Scientist: The target is a chemoreceptor zinc-binding domain-containing protein from Caulobacter: MDLTEEAHAHARIYNELVDAVADKRQVDAAKLRADRQCNTGQWLHGPLQQRWAGNHTYLNCVEAHREFHQAAAEVADLINRGEYAEANRRLRNGNRLSMASSGLTTAFRRIRLALDTVTA

The starting binder is an antibody Fv, numbered sequentially along each chain: VH: EVQLVQSGAEVKKPGSSVKVSCKASGYTFSNYAISWVRQAPGQGLEWMGEIIPINGVAYYAQKFQGRVTITADESTSTAYMELSSLRSEDTAVYYCARADLPLRLFDYWGQGTLVTVSS VL: NFMLTQPHSVSESPGKTVTISCTRSSGSIKSLHVQWYQQRPGSAPTTVIYRNNKRPSGVPDRFSGSIDSSSNSASLTISGLKTEDEADYYCQSYDIFLKISVFGGGTKLTVL

Structure prediction before any mutation:
């Protein structure tokens, strides 16, 4: 798993929400909410789950990833209801999605280090 | 009309500190970040850090971490940048710029403040 | 961390078209919103392009921006060059995970 590329894929989600607010475009909130459907989610809930289920680094990554998708879907719901000013406010630093993005980056860094230690 | 007015030029000795102010007007101060960007003579633009006034959180470029402090006073709509342990290579024009959130487009810039560091 | 790399200088004659590149060192350019600034000597920068290809009010339509995934770069294109376009040009983007802004090294445009 290339966790640097997964971080970039989630950064694209954030930036697509910025664009959707600016352009007043509908977004697929259900797809965003479905954290298990993205490449990262399939990996977390596939090959790692049985061996790592009690590991704090793994559990934190699962939760950080879910939190990111929930925060993104919340903004998407606002966009789809036409609440563009509120959606734009929620995209600013200090709000749920910005904090979730920081948490996800930290979680990816930590799980990469943990996997490198075990595999080596 | 959006304006960012900076404090005047400064001449400093190595090892001292400088604090530059940036007074914002013409918009709701808490709705935007303020970034600090410097430009050494003949050189490009170098981002130093930002402050988000609504929650007082600052972020810094790694190069300046530990030497720069960026603050904001919402009641006066003023941001400040303080750079410590000055060296001759810190001689530059220091700009403040308003940054829209979350894009960080720098749509309005202050006039710049020349800081000269010499013995 | 990523860098944005620009050519040091470009030159072209009045009336012609110039393109200034901005290449991302690591990660995909498609993950960024790229802004472009013009800076004349002795002045603060001003925006000519934001969000990859949008022009602020008052910027002539001969300024355009684009993204190329294959070269992992953004481009600023100025058609119908005028002597007043002679300036330094910077690309910039924000890294939403690291919470930092990144400028390109800058490009000096000379209009001969």
């Amino acid at each position: 798993m290339d966790l640097t590329e997964e971080a970039h894929a989630h950064a694209r989600i954030y930036n697509e929400l910025v664009d959707a607010v600016a352009d007043k475009r509908q977004v697929d909130a259900a797809k965003l909410r479905a954290d298990r459907q993205c490449n990262t989610g399939q990996w977390l809930h596939g090959p790692l789950q049985q061996r790592w289920a009690g590991n704090h680094t793994y559990l934190n990554c699962v939760e950080a990833h879910r939190e990111f998708h929930q925060a993104a879907a919340e903004v998407a719901d606002l966009i789809n209801r036409g609440e563009y000013a509120e959606a734009n406010r929620r995209l600013r630093n200090g709000n749920r999605l910005s904090m979730a993005s920081s948490g996800l980056t930290t979680a990816f860094r930590r799980i990469r280090l943990a996997l490198d230690t075990v595999t080596a | 009309e959006v304006q960012l007015v900076q404090s005047g030029a400064e001449v400093k000795k190595p090892g001292s500190s400088v604090k530059v102010s940036c007074k914002a007007s013409g918009y709701t101060f808490s709705n935007y970040a303020i970034s600090w960007v410097r430009q050494a003579p003949g050189q490009g633009l170098e981002w130093m850090g930002e402050i988000i006034p609504i929650n007082g959180v600052a972020y810094y470029a790694q190069k300046f971490q530990g030497r720069v402090t960026i603050t904001a006073d919402e009641s006066t709509s003023t941001a400040y940048m303080e750079l410590s342990s000055l060296r001759s290579e810190d001689t530059a024009v220091y700009y403040c710029a308003r940054a829209d959130l979350p894009l960080r487009l720098f749509d309005y810039w202050g006039q710049g403040t020349l800081v000269t560091v010499s013995s | 961390n990523f860098m944005l790399t620009q050519p040091h200088s470009v030159s072209e004659s009045p009336g012609k078209t110039v393109t200034i590149s901005c290449t991302r060192s690591s990660g995909s350019i498609k993950s960024l919103h790229v802004q472009w600034y013009q800076q004349r000597p002795g002045s603060a920068p001003t925006t000519v392009i934001y969000r990859n290809n949008k022009r602020p009010s008052g910027v002539p339509d001969r300024f355009s921006g684009s993204i190329d995934s294959s070269s992992n770069s953004a481009s600023l294109t100025i058609s119908g060059l005028k002597t007043e376009d002679e300036a330094d040009y910077y690309c910039q983007s924000y890294d939403i995970f690291l919470k930092i802004s990144v400028f390109g090294g800058g490009t000096k445009l000379t209009v001969l």

Where do they meet?

Colleague: On a mostly helical surface. Light-chain loops cover the target's helix from A7 to D23 and reach S98 and S101 on another. Heavy-chain P102 rests against target Y14 and V18, while heavy-chain L101 and I52 meet the target's loop at R92 and N93. All structures and binding effects here are model predictions, not experimental findings.

Scientist: What does heavy-chain I52T with light-chain S28G do?

Colleague: I52 lies against target N93, and S28 grazes target H8 and R12. The mutant ranks about the same, so the start remains the working design. It has no reliable pose, but neither original side chain seems essential.

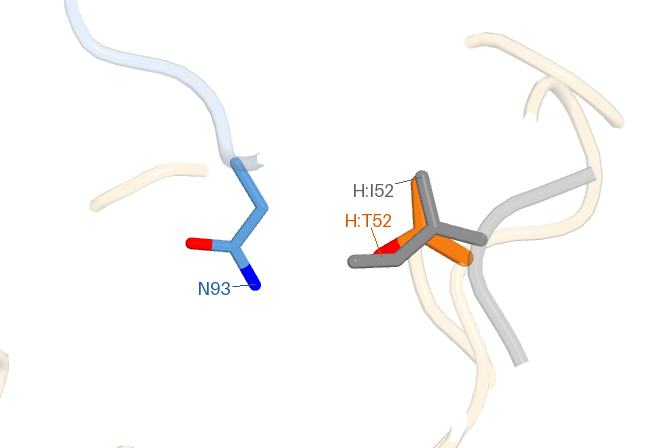
Heavy-chain I52T beside target N93, with the old side chain gray, the new one orange and the target blue. The close-ups each come from a single predicted structure, whose polar contacts are dashed; only those that persist from model to model count as bonds in the text.

Scientist: And light-chain G27L/K30G?

Colleague: In CDR-L1, G27 brushes target H8 and K30 brushes target R12. Predicted binding is stronger, and this becomes the working design. L27 just reaches target E5, while G30 stays near R12. Such faint contacts explain little, though removing a positive charge near arginine may help.

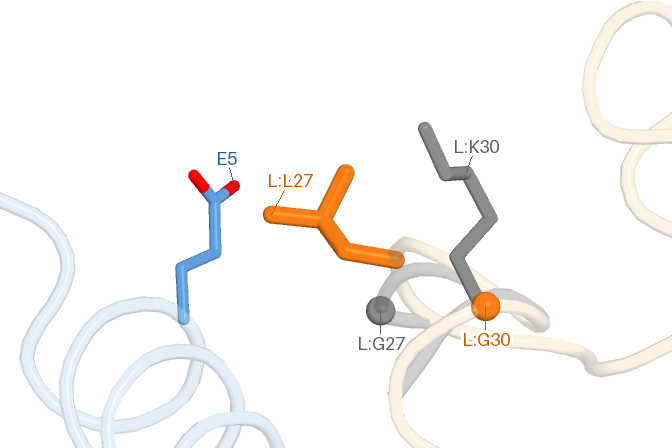
Light-chain G27L/K30G near target E5, with the old binder laid onto the new pose.

Scientist: How about light-chain S31F/K99S?

Colleague: S31 contacts target R12, and its backbone hydrogen-bonds to N15. K99 hydrogen-bonds to target S101 and S102. The mutant ranks worse and is set aside. Its pose is uncertain; phenylalanine may crowd the helix, or serine may fall short of lysine's partners.

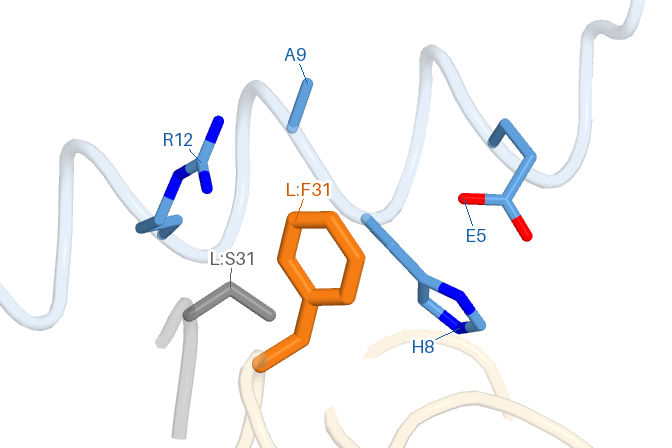
Light-chain S31F with target E5, H8, A9 and R12.

Scientist: What happens with light-chain R51Y?

Colleague: R51, in CDR-L2, forms salt bridges with target D19 and D23. The modelled interaction gets much weaker, so arginine stays. No dependable pose emerges, but neutral tyrosine presumably cannot replace a positive charge facing this acidic patch.

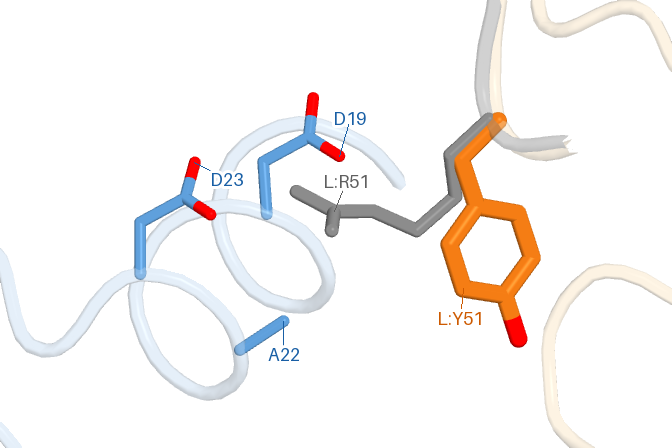
Light-chain R51Y, laid onto the earlier pose, with target D19, A22 and D23.

Scientist: And light-chain H33W?

Colleague: H33 sits against target N15, V18 and D19, hydrogen-bonding to D19. This mutant is predicted to bind far worse and is dropped. Its geometry is unresolved, but tryptophan is probably too large to keep histidine's fit and hydrogen bond.

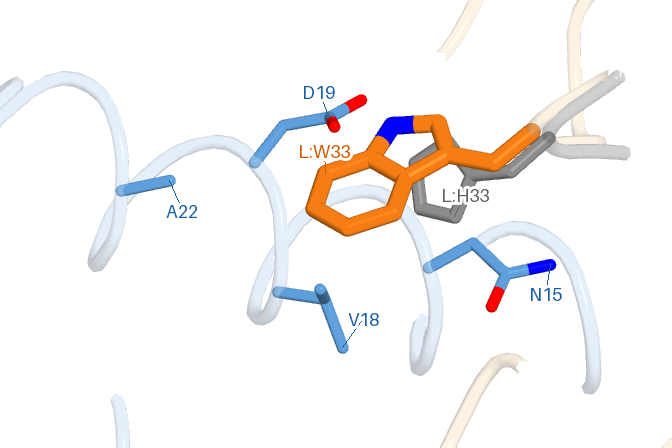
Light-chain H33W, laid onto the earlier pose, with target N15, V18, D19 and A22.

Scientist: What about heavy-chain Y59L with light-chain F97N?

Colleague: Y59 skims target N93. F97, in CDR-L3, nestles among target A7, H10, A11, F68, S101, L104 and T105. The pair ranks far worse, and neither is kept. There is no trustworthy pose. Small, polar asparagine would probably fill that largely nonpolar pocket poorly, though Y59L may contribute.

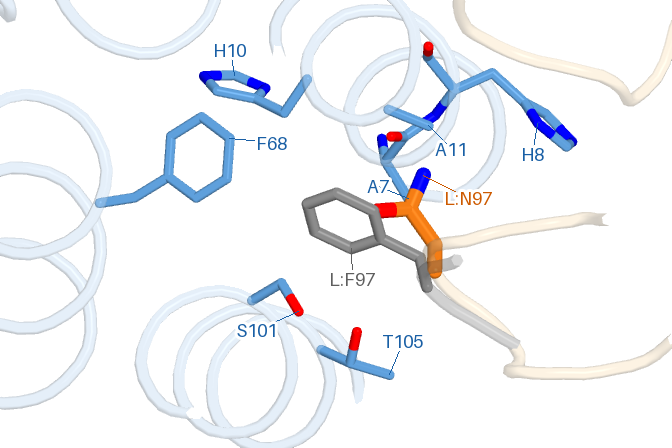
Light-chain F97N, laid onto the earlier pose, with target residues including A7, H10, A11 and F68.

Scientist: How does light-chain L32Y fare?

Colleague: L32 makes only glancing contact with target N15. The mutant is predicted to bind better and becomes the working design. Y32 lies against target H8 and A11 and hydrogen-bonds to H8, while light-chain K99 gains a hydrogen bond to the backbone of target S98. The longer, polar-tipped side chain seems to reach surface that leucine misses.

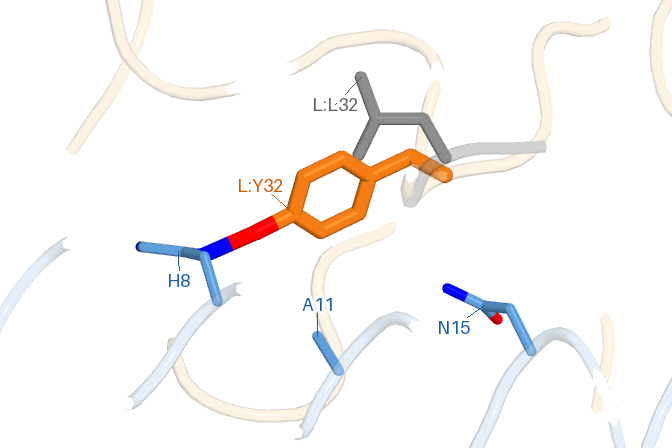
Light-chain L32Y with target H8, A11 and N15.

Scientist: And light-chain I96L?

Colleague: I96 leans on target Y14. Predicted binding is much weaker, so the substitution is rejected. Without a reliable pose, contacts cannot explain so large an effect. Leucine matches isoleucine in size but branches differently, which suggests that shape matters here beyond hydrophobicity.

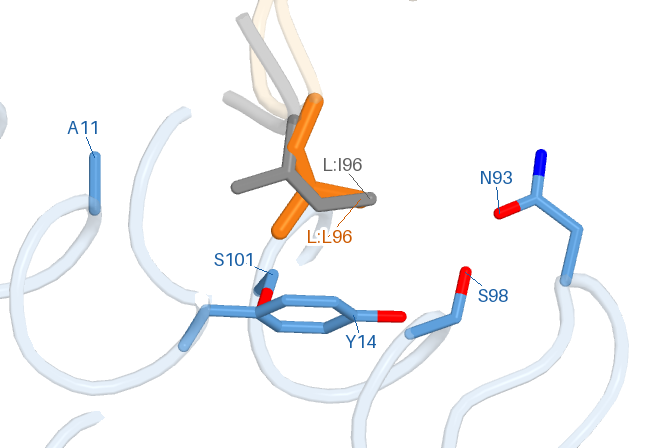
Light-chain I96L with target A11, Y14, N93, S98 and S101.

Scientist: What does light-chain F97Y do?

Colleague: F97 occupies the pocket lined by target A7, H10, A11, F68, S101 and L104. The mutant ranks far worse, and phenylalanine stays. Tyrosine's placement is uncertain, but its hydroxyl may lack room, or shed water without finding a hydrogen-bond partner.

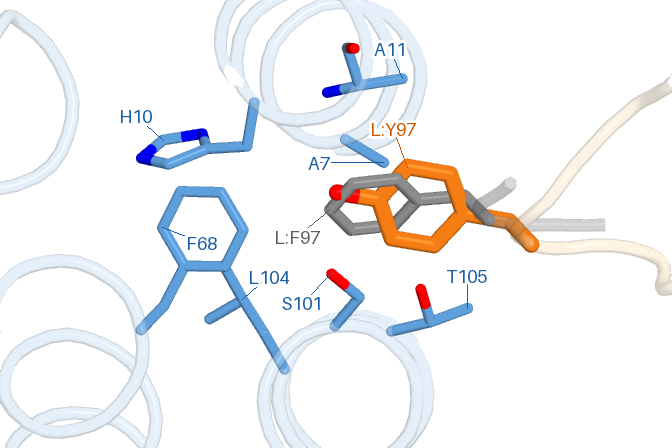
Light-chain F97Y with target residues including H10, F68, S101 and L104.

Scientist: How about light-chain H33K/I96L?

Colleague: H33 hydrogen-bonds to target D19 and contacts N15 and V18; I96 meets target Y14. The modelled interaction gets far weaker, leaving the working design unchanged. No clear pose results. Since I96L alone already ranks far worse, this says little about lysine at position 33.

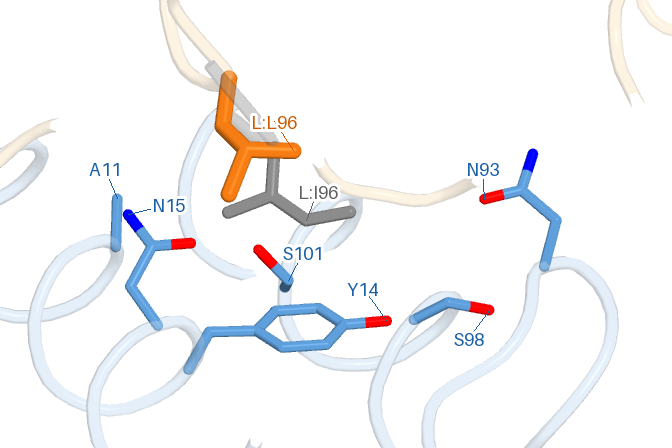
Light-chain I96L with target residues including A11, Y14 and N15.

Scientist: And heavy-chain I52Y with light-chain R51L?

Colleague: I52 touches target N93, and R51 pairs with target D19 and D23. This mutant is predicted to bind much worse and is discarded. Its pose is unsettled. Losing the salt bridges would explain both this and R51Y, although I52Y's share is unknown.

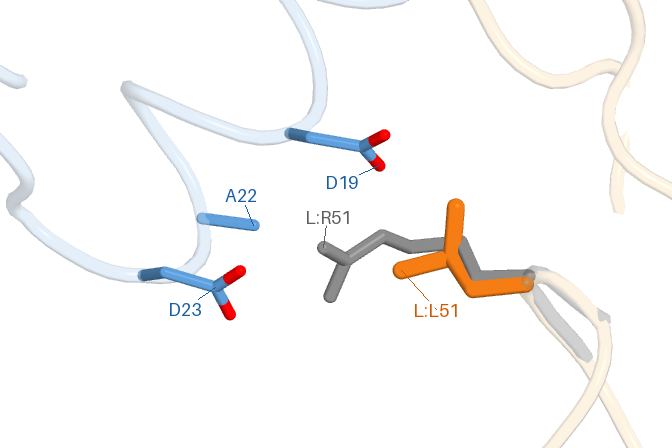
Light-chain R51L, laid onto the earlier pose, with target D19, A22 and D23.

Scientist: What about light-chain L27Y?

Colleague: In the working design, L27 now rests against target T4, E5 and H8. The mutant ranks better and is carried forward. Y27 meets the same residues, so new partners are not the explanation; its broad ring may cover this end of the helix more fully.

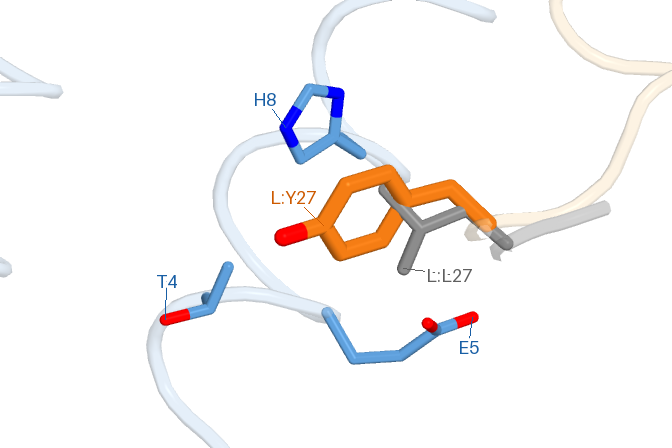
Light-chain L27Y with target T4, E5 and H8.

Scientist: What happens with light-chain G30D/Y32Q?

Colleague: G30 has no consistent target contact, while Y32 touches target A11 and hydrogen-bonds to H8. Predicted binding is far weaker, so neither is adopted. D30 only grazes target R12, and Q32 target N15. Light-chain Y27 loses target E5, and light-chain F97 trades target H10 and A11 for T4, while heavy-chain L101 picks up target N93. Losing the ring, glycine's flexibility or both may shift how the loops sit.

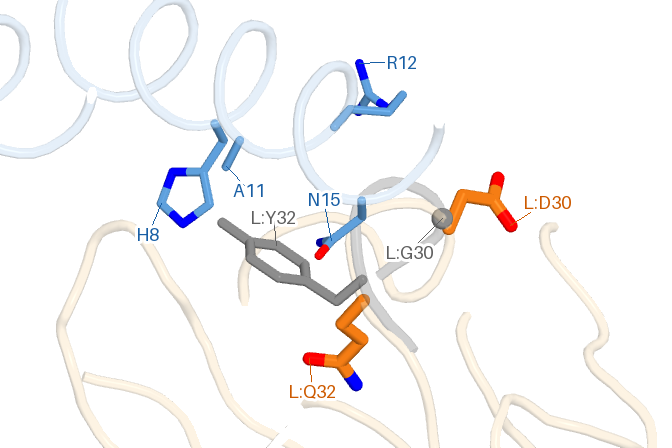
Light-chain G30D/Y32Q with target H8, A11, R12 and N15.

Scientist: And light-chain S31N/I96F?

Colleague: S31 touches target R12 and hydrogen-bonds through its backbone to N15; I96 contacts target Y14. The modelled interaction gets stronger, making this the working design. N31 keeps serine's contacts, while F96 spans target Y14, L97, S98 and S101. Hydrogen bonds also appear between the heavy-chain P102 backbone and target Y14, and between light-chain H33 and target N15. A ring bridging the helices is a plausible reason, but neither substitution is tested alone.

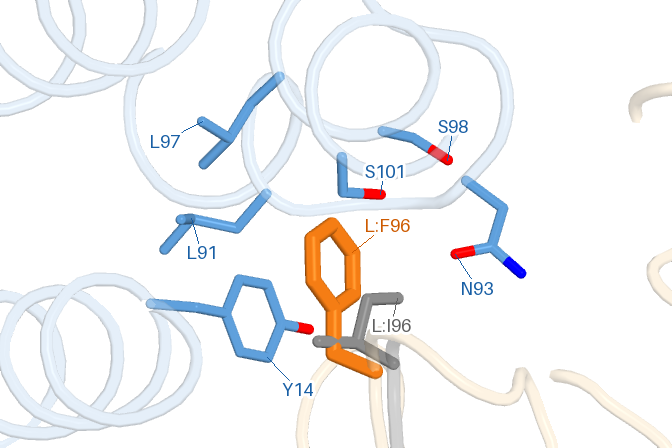
Light-chain I96F with target residues including Y14, L97, S98 and S101.

Scientist: How does light-chain D95T/F97L fare?

Colleague: D95 brushes target H8, and F97 fills its pocket beside target F68 and L104. The mutant ranks far worse and is not kept. T95 makes no lasting contact, and L97 on the light chain reaches only target A7 and H8. Light-chain Y32 gains contact with target H8, but light-chain L98 loses it, light-chain F96 loses target L97, and heavy-chain P102 loses its hydrogen bond. Leucine probably underfills the pocket, though D95T may also matter.

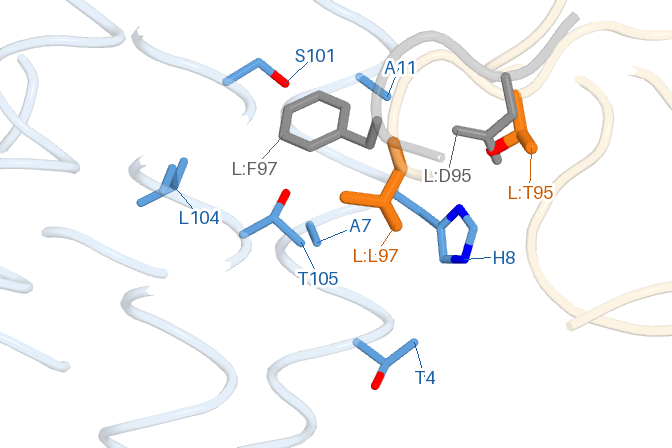
Light-chain D95T/F97L with target residues including A7, H8, A11 and L104.

Scientist: Which design comes out best overall?

Colleague: The one carrying light-chain G27Y/K30G/S31N/L32Y/I96F, with the heavy chain unchanged. It ranks far better than the start, and its interface is predicted with confidence: VH: EVQLVQSGAEVKKPGSSVKVSCKASGYTFSNYAISWVRQAPGQGLEWMGEIIPINGVAYYAQKFQGRVTITADESTSTAYMELSSLRSEDTAVYYCARADLPLRLFDYWGQGTLVTVSS VL: NFMLTQPHSVSESPGKTVTISCTRSSYSIGNYHVQWYQQRPGSAPTTVIYRNNKRPSGVPDRFSGSIDSSSNSASLTISGLKTEDEADYYCQSYDFFLKISVFGGGTKLTVL

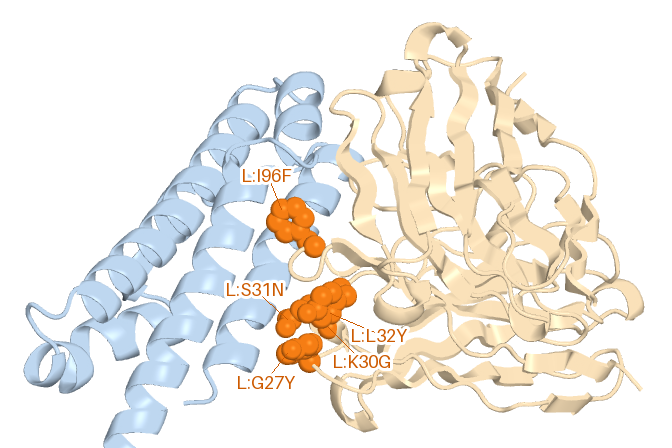
The final complex, with the target pale blue, the binder pale orange and side chains that differ from the start as orange spheres.

Scientist: So what does this target want from a binder?

Colleague: The predictions favor aromatic rings along its helices and complementary polar groups at its acidic patch. On the light chain, that means phenylalanine at 97 for the pocket by target F68, arginine at 51 for target D19 and D23, and histidine at 33 for target N15 and D19. Tyrosines at 27 and 32 cover the target helix from T4 to A11. Light-chain F96, N31 and G30 are favored too, though only as parts of paired substitutions. Heavy-chain P102 holds target Y14, V18 and L91, while heavy-chain I52, Y59 and L101 meet the adjoining loop.

The predictions argue against removing the charge at light-chain 51, putting tryptophan at 33, or replacing G30 and Y32 together. They also disfavor light-chain I96L and F97Y, so similar chemistry is no guarantee of a fit between these helices.